The target was the addiction module toxin RelE: MIYELAFDHRALKEWQKLGHTVREQFKKKLSERLINPRVPAAKLHGHTDRYKIKLRASGYRLVYQVIDEKVVLLVISVGKREGSDVYHMADTR

The starting binder was a nanobody, numbered here sequentially along its chain: QLQLVESGGGLVQAGGSMRLSCAASRNVARVSMGWHRQAPGKQRELVAKIRRDTTDYADSVKGRFTISRDNTKNTVYLQMNSLKVEDTAVYYCAAYQNMIDLSYWGQGTQVTVSS

Computed backbone of the complex, before any changes:
């Protein structure tokens, strides 16, 4: 089952502010996760079915949630890693 | 990985009919699907799109072509009637994630309409 991509409205604003190179790198990763959304090594704890995508070179992170009943991959937050708000912002959403 | 495999193309006389199939390696019921074509020396153009039960067509094929899907077979069809020589092209199946301009493409199938 390929999942439909959706965004939290705040995450969409964060996505739109990304530079082109970072956005294209995330698109490549998302194309894989939309097919196979549950990656054990990327799982986040403390929330139901949340996962991360890391862009090693740029330090950006994307947090998404898998919603099986709607067959949706919901992007929760996008931003820079550690010392950054990406995980904190995801936790409040 | 998502694989899209087109089939059903070939040679047909003008005025004839042909049905193209696009088999997906995954269930694609939740995403938009479509057919594009590329004639020799031209840019690839949209032919038909389907999302759930909503369909949309290029003006050049309205009334002649019908897009449909069978979600139990993960297959999208293009029924082509009243074929014209200008319909000659390679036909490509696509799946879309429009929010991020992401597309998955098949390898294409040749349709040749002879006069």
């Amino acid at each position: 089952m390929i999942y439909e991509l959706a965004f939290d409205h705040r995450a969409l604003k964060e996505w739109q502010k990304l530079g082109h190179t970072v956005r294209e790198q995330f698109k490549k990763k998302l194309s894989e996760r939309l097919i196979n959304p549950r990656v054990p090594a990327a799982k986040l704890h403390g929330h139901t079915d949340r996962y991360k995508i890391k862009l090693r070179a740029s330090g950006y992170r994307l947090v998404y949630q898998v919603i099986d009943e709607k067959v949706v991959l919901l992007v929760i937050s996008v931003g820079k890693r550690e010392g950054s708000d990406v995980y904190h912002m995801a936790d409040t959403r | 990985q998502l694989q899209l495999v087109e089939s059903g193309g070939g040679l047909v006389q003008a005025g004839g009919s042909m049905r193209l199939s696009c088999a997906a390696s995954r269930n694609v019921a939740r995403v938009s699907m479509g057919w594009h074509r590329q004639a020799p020396g031209k840019q690839r153009e949209l032919v038909a799109k389907i999302r759930r039960d909503t369909t949309d067509y290029a003006d050049s094929v309205k009334g002649r072509f019908t897009i449909s899907r069978d979600n139990t077979k993960n297959t999208v069809y293009l029924q082509m009637n009243s074929l014209k020589v200008e319909d000659t092209a390679v036909y490509y199946c696509a799946a879309y994630q429009n929010m991020i301009d992401l597309s998955y493409w098949g390898q294409g199938t040749q349709v040749t309409v002879s006069s």

The site combined the target's N-terminal segment (M1 to F7) and strand residue V71 with a helical surface including L12, W15, K27, L30, S31 and L34. The binder's CDR1 lay against target M1 and I2, its CDR2 residue R51 formed a salt bridge with target E4, and its CDR3 reached across strand and helices. All structures and outcomes were computed, and none was confirmed by experiment.

The first step, M99I in CDR3, was computed to be favorable. Methionine had contacted target F7 and L12, and isoleucine kept both while also reaching L5. The branched, less flexible side chain probably fitted this hydrophobic patch more closely. The replacement entered the working design, the best sequence so far and the reference for the next step.

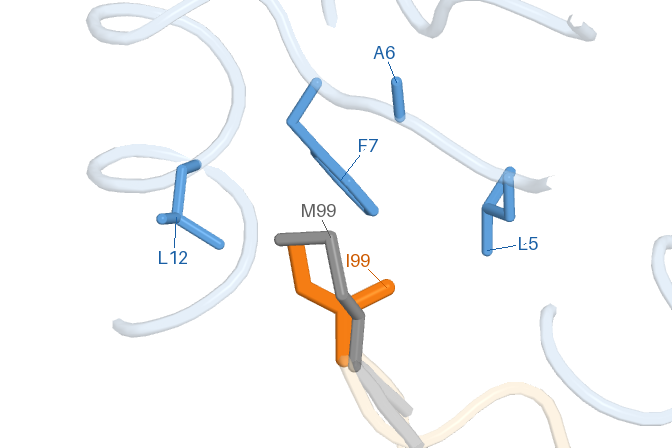
M99I beside target L5, F7 and L12, with the old side chain in gray, the new one in orange and target residues in blue. These views use one predicted model apiece and draw its polar contacts as dashes; a bond that most other predictions lack is treated as absent in the text.

With L102G, also in CDR3, the modelled interaction became much weaker. Leucine had rested against target S31, whereas the variant could not be placed reliably on the target. Glycine removes the side chain and loosens the backbone, and either effect may have unsettled the loop.

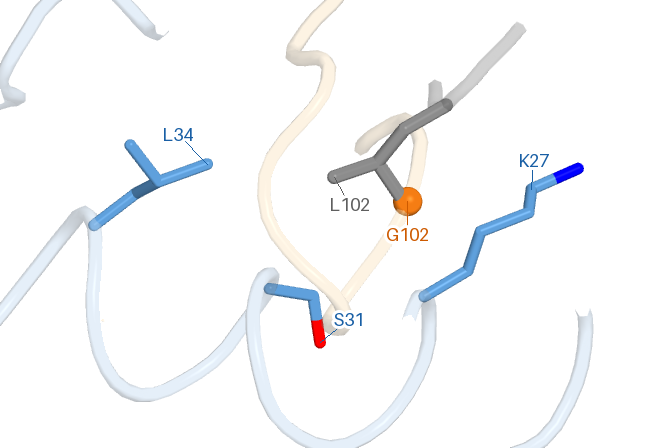
L102G laid onto the earlier design's pose, near target K27, S31 and L34.

L102F, at the same position, underperformed in silico. Phenylalanine still met target S31, but binder I100 lost contact with target L30, and binder D101 lost its backbone hydrogen bond to target K27. The larger ring appeared to disturb its neighbors, and leucine was retained.

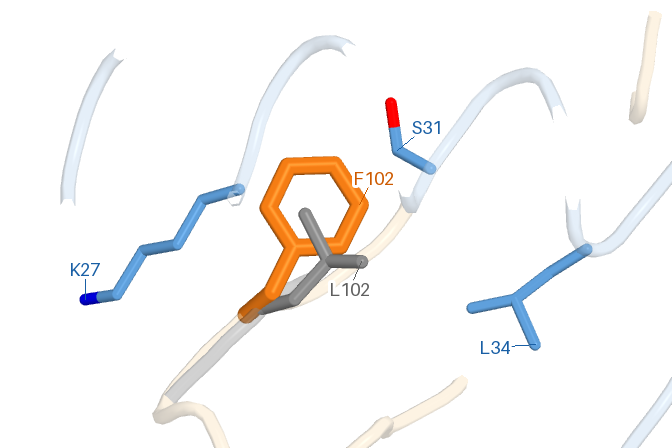
L102F with target K27, S31 and L34.

Further along CDR3, Y104I was predicted to be very harmful. Tyrosine had lain against target S31 and hydrogen-bonded to its backbone. Isoleucine has neither the ring nor the hydroxyl, but the variant gave no dependable complex from which to judge what had mattered.

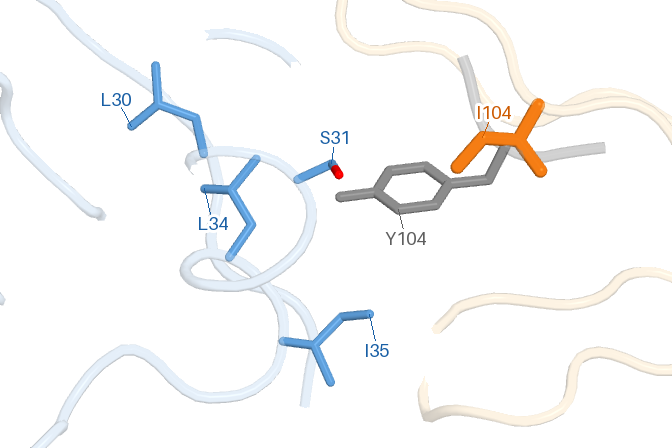
Y104I near target S31, L34 and I35.

The CDR3 replacement Q97I was computed to be unfavorable. Glutamine had hydrogen-bonded to the backbone of target Y3 and L5 and touched L34, whereas isoleucine made only nonpolar contact with L5 and L34. The salt bridge to target E4 also passed from binder R51 to R30. In this setting, the added packing apparently did not repay the lost hydrogen bonds.

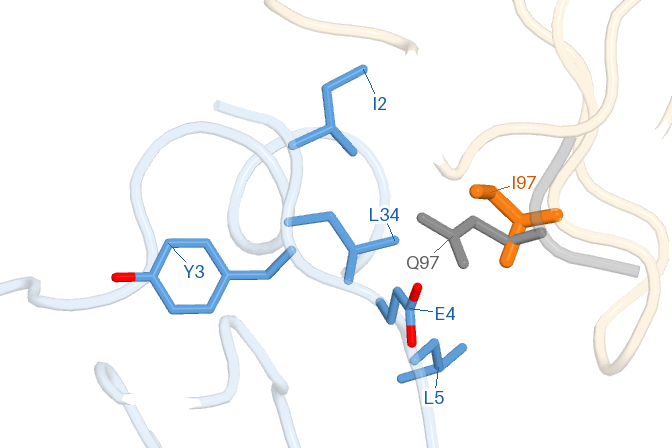
Q97I with target Y3, E4, L5 and L34.

The next step combined I99L, I100L and Y104T, and it underperformed badly in silico. Binder I99 had covered target L5, F7 and L12, while I100 had sat among L5, F7, W15, K27 and L30, its backbone hydrogen-bonded to K27. No reliable arrangement emerged for the variant. Because the tyrosine facing target S31 was removed too, the loss could not be assigned to any one replacement, and none was kept.

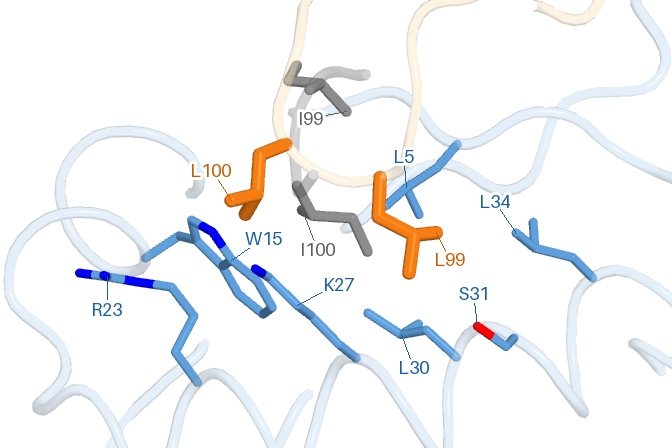
I100L and I99L amid target L5, W15, K27 and L30.

In CDR1, R30S was predicted to be harmless but brought no gain. Serine preserved the contact with target V71 and exchanged arginine's hydrogen bond to the K70 backbone for one to the I2 backbone. Binder V31 also came against target E4. These changes seemed to balance, and the working design kept arginine.

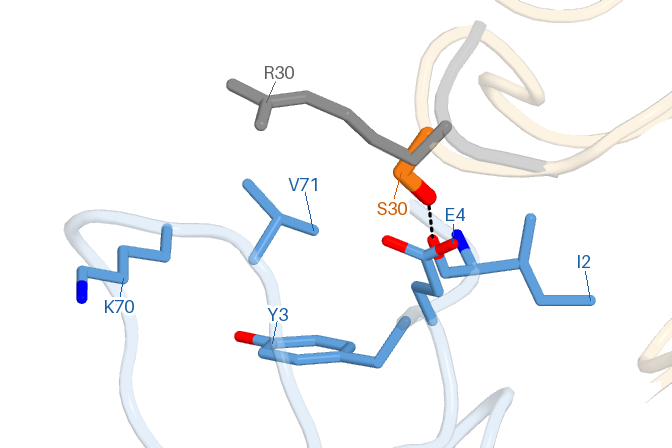
R30S with target I2, K70 and V71.

The neighboring V31I left the modelled interaction essentially unchanged. Valine had only grazed target I2 and Y3, while the larger isoleucine settled against I2 and E4. Fuller contact at this spot evidently added little, and the replacement was not adopted.

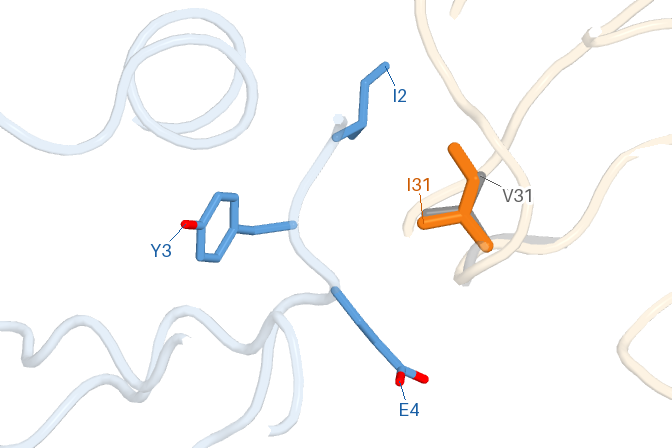
V31I beside target I2, Y3 and E4.

Q97L was computed to be strongly unfavorable. Like isoleucine, leucine could not supply glutamine's hydrogen bonds to the backbone of target Y3 and L5, and this time the binder's position became uncertain. The gap between the two isomers suggested that shape mattered as well as polarity.

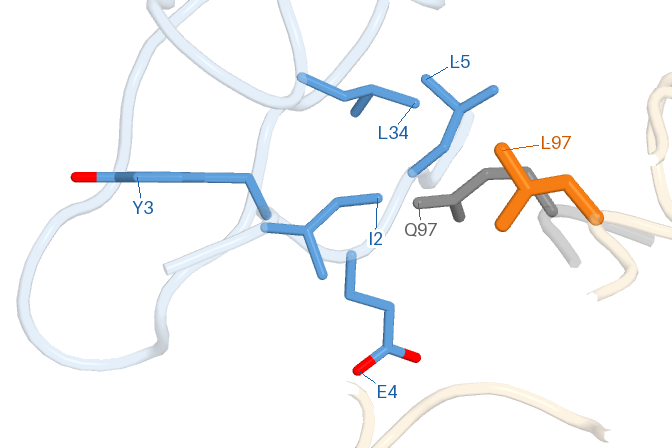
Q97L near target Y3, L5 and L34.

When R30T, R52S and I99L were made together, the modelled interaction weakened sharply. Threonine behaved as serine had, touching target V71 and bonding to the I2 backbone, and CDR2 position 52 had no stable target contact before or after. L99 kept target F7 but lost L5 and L12. That thinner hydrophobic contact was a plausible cause, although I99L was never tested alone.

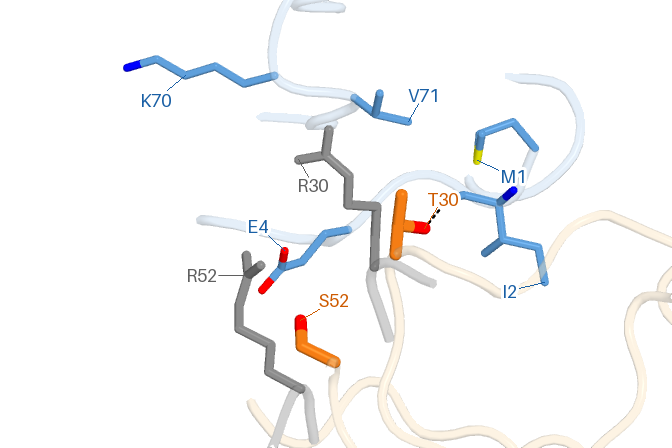
R30T and R52S with target I2, E4, K70 and V71.

Y104K was predicted to be severely harmful. The tyrosine's contacts with target S31 gave way to a complex too uncertain to interpret. A flexible, charged side chain thus served no better than isoleucine, which pointed to a preference for tyrosine's ring, its hydroxyl or both.

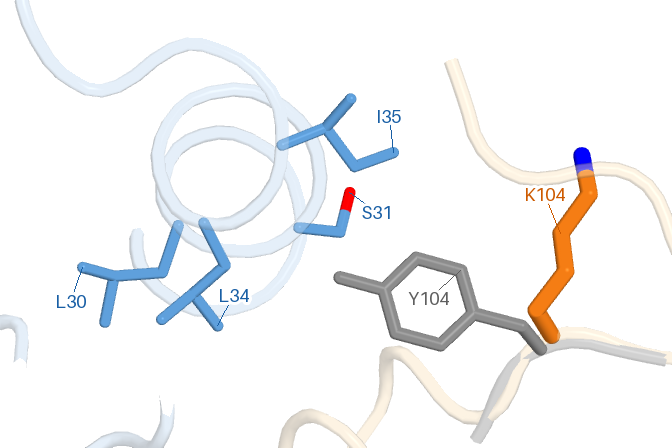
Y104K laid onto the earlier design's pose, near target S31, L34 and I35.

R30A outperformed the working design in silico. Alanine still touched target V71 but gave up the hydrogen bond to the K70 backbone. Binder R52 took over that bond and formed a salt bridge with target E4, so shortening one arginine may have made room for another, although serine had brought no such gain. Binder Y104 meanwhile lost its contacts with target S31, suggesting that its value did not rest on those alone. R30A was carried forward alongside M99I.

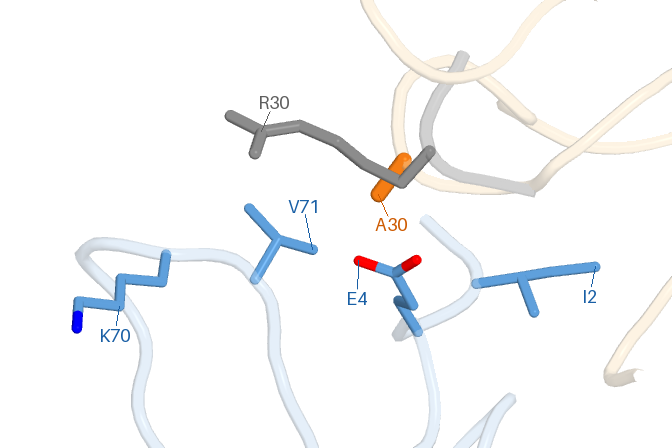
R30A with target E4, K70 and V71.

The CDR2 replacement R51K was computed to be neutral. Lysine maintained the salt bridge with target E4, which suggested that positive charge mattered more here than the group carrying it. R51 stayed in the working design.

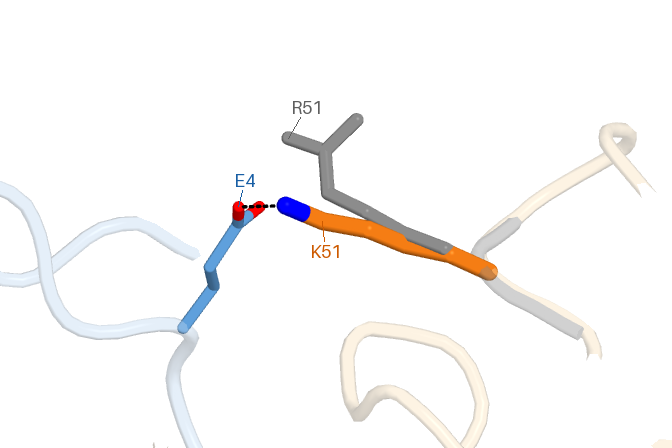
R51K beside target E4.

Q97I was then tried again, now with A30 present, and was predicted to be very harmful. Isoleucine again contacted target L5 and L34 at the expense of the hydrogen bonds to the Y3 and L5 backbone. Binder V28 and Y104 gained contact with target I2, and Y104 recovered its bond to S31. However, binder L2 and R26 lost target I2, and R52 lost its bond to target K70. The rearrangement apparently cost more than it returned.

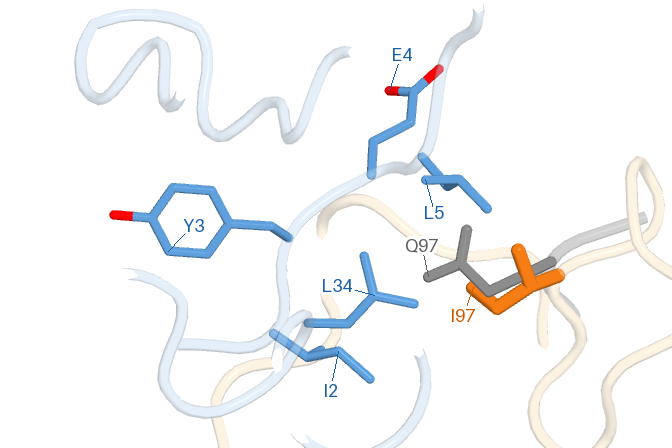
Q97I with target I2, Y3, L5 and L34.

With V28T, Y96M and Q97I together, the modelled interaction grew stronger. In CDR1, T28 lay against target I2, which valine had only brushed. CDR3 position 96 made no lasting target contact as either residue, and I97 met target L5 and L34 as before, without glutamine's hydrogen bonds. Binder V31 gained target E4, and Y104 regained its packing and hydrogen bond at target S31, while binder R26 lost target I2 and I35, and R52 lost its salt bridge.

Since Q97I alone had been unfavorable on the same background, V28T, Y96M or both must have offset its cost, perhaps by changing how the loops sat. Their contributions could not be separated. All three replacements joined the working design.

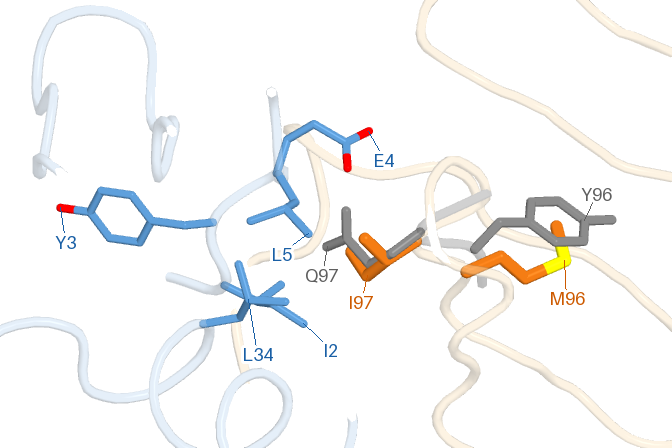
Q97I and Y96M with target I2, E4, L5 and L34.

D101I, in CDR3, underperformed by a wide margin in silico. The backbone of D101 had hydrogen-bonded to target K27. Isoleucine instead pressed against F7, W15 and K27, and the binder shifted. Binder R26 reached target I35 and I97 reached target I2 and E4, but I99 lost L5 and F7, and I100 lost L5. The new side chain seemed to compete with its neighbors for a patch they already covered, and it was not kept.

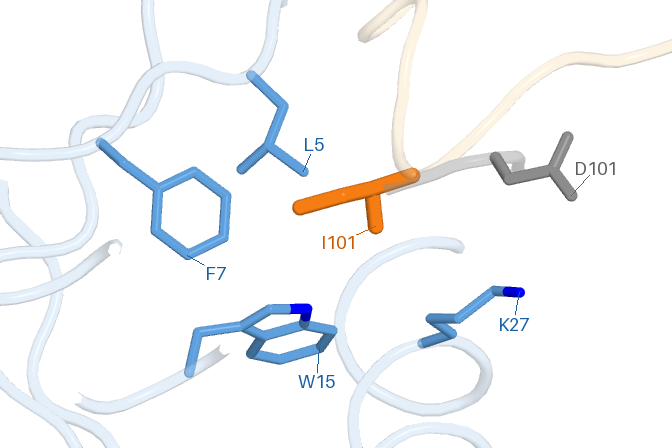
D101I with target L5, F7, W15 and K27.

The best design overall therefore carried V28T, R30A, Y96M, Q97I and M99I. It far outperformed the starting nanobody in silico, and its interface was predicted with confidence.

Its sequence was: QLQLVESGGGLVQAGGSMRLSCAASRNTAAVSMGWHRQAPGKQRELVAKIRRDTTDYADSVKGRFTISRDNTKNTVYLQMNSLKVEDTAVYYCAAMINIIDLSYWGQGTQVTVSS

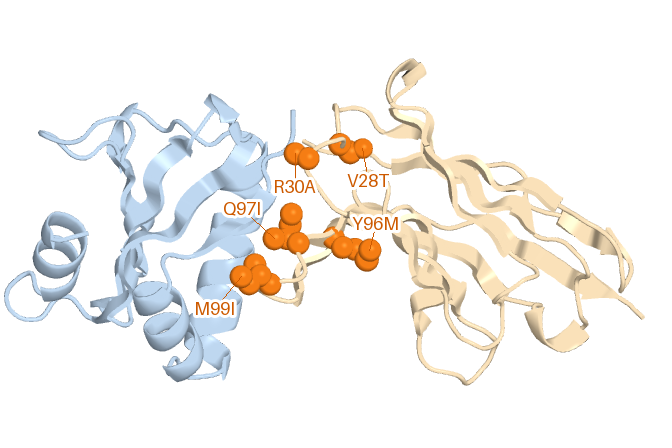
The whole final complex, with the target in pale blue, the binder in pale orange and the side chains that differ from the start as orange spheres.

Taken together, the predictions favored a hydrophobic CDR3 core, with I99 and I100 covering target L5, F7, L12, W15 and L30, and the backbones of I100 and D101 bonded to target K27. Beside target S31, they preferred leucine at binder position 102 and tyrosine at 104. Position 97 was best served by glutamine's hydrogen bonds unless isoleucine came with T28 and M96. Around this core, the favored design held target I2 through the N27 backbone, T28 and V31, set a small alanine against target V71, and met target E4 with a positive charge at 51, where arginine and lysine served alike. The predictions disfavored glycine or phenylalanine at 102, loss of Y104, an aliphatic residue introduced alone at 97, combinations containing L99, and an extra hydrophobic side chain at 101 that displaced the existing core.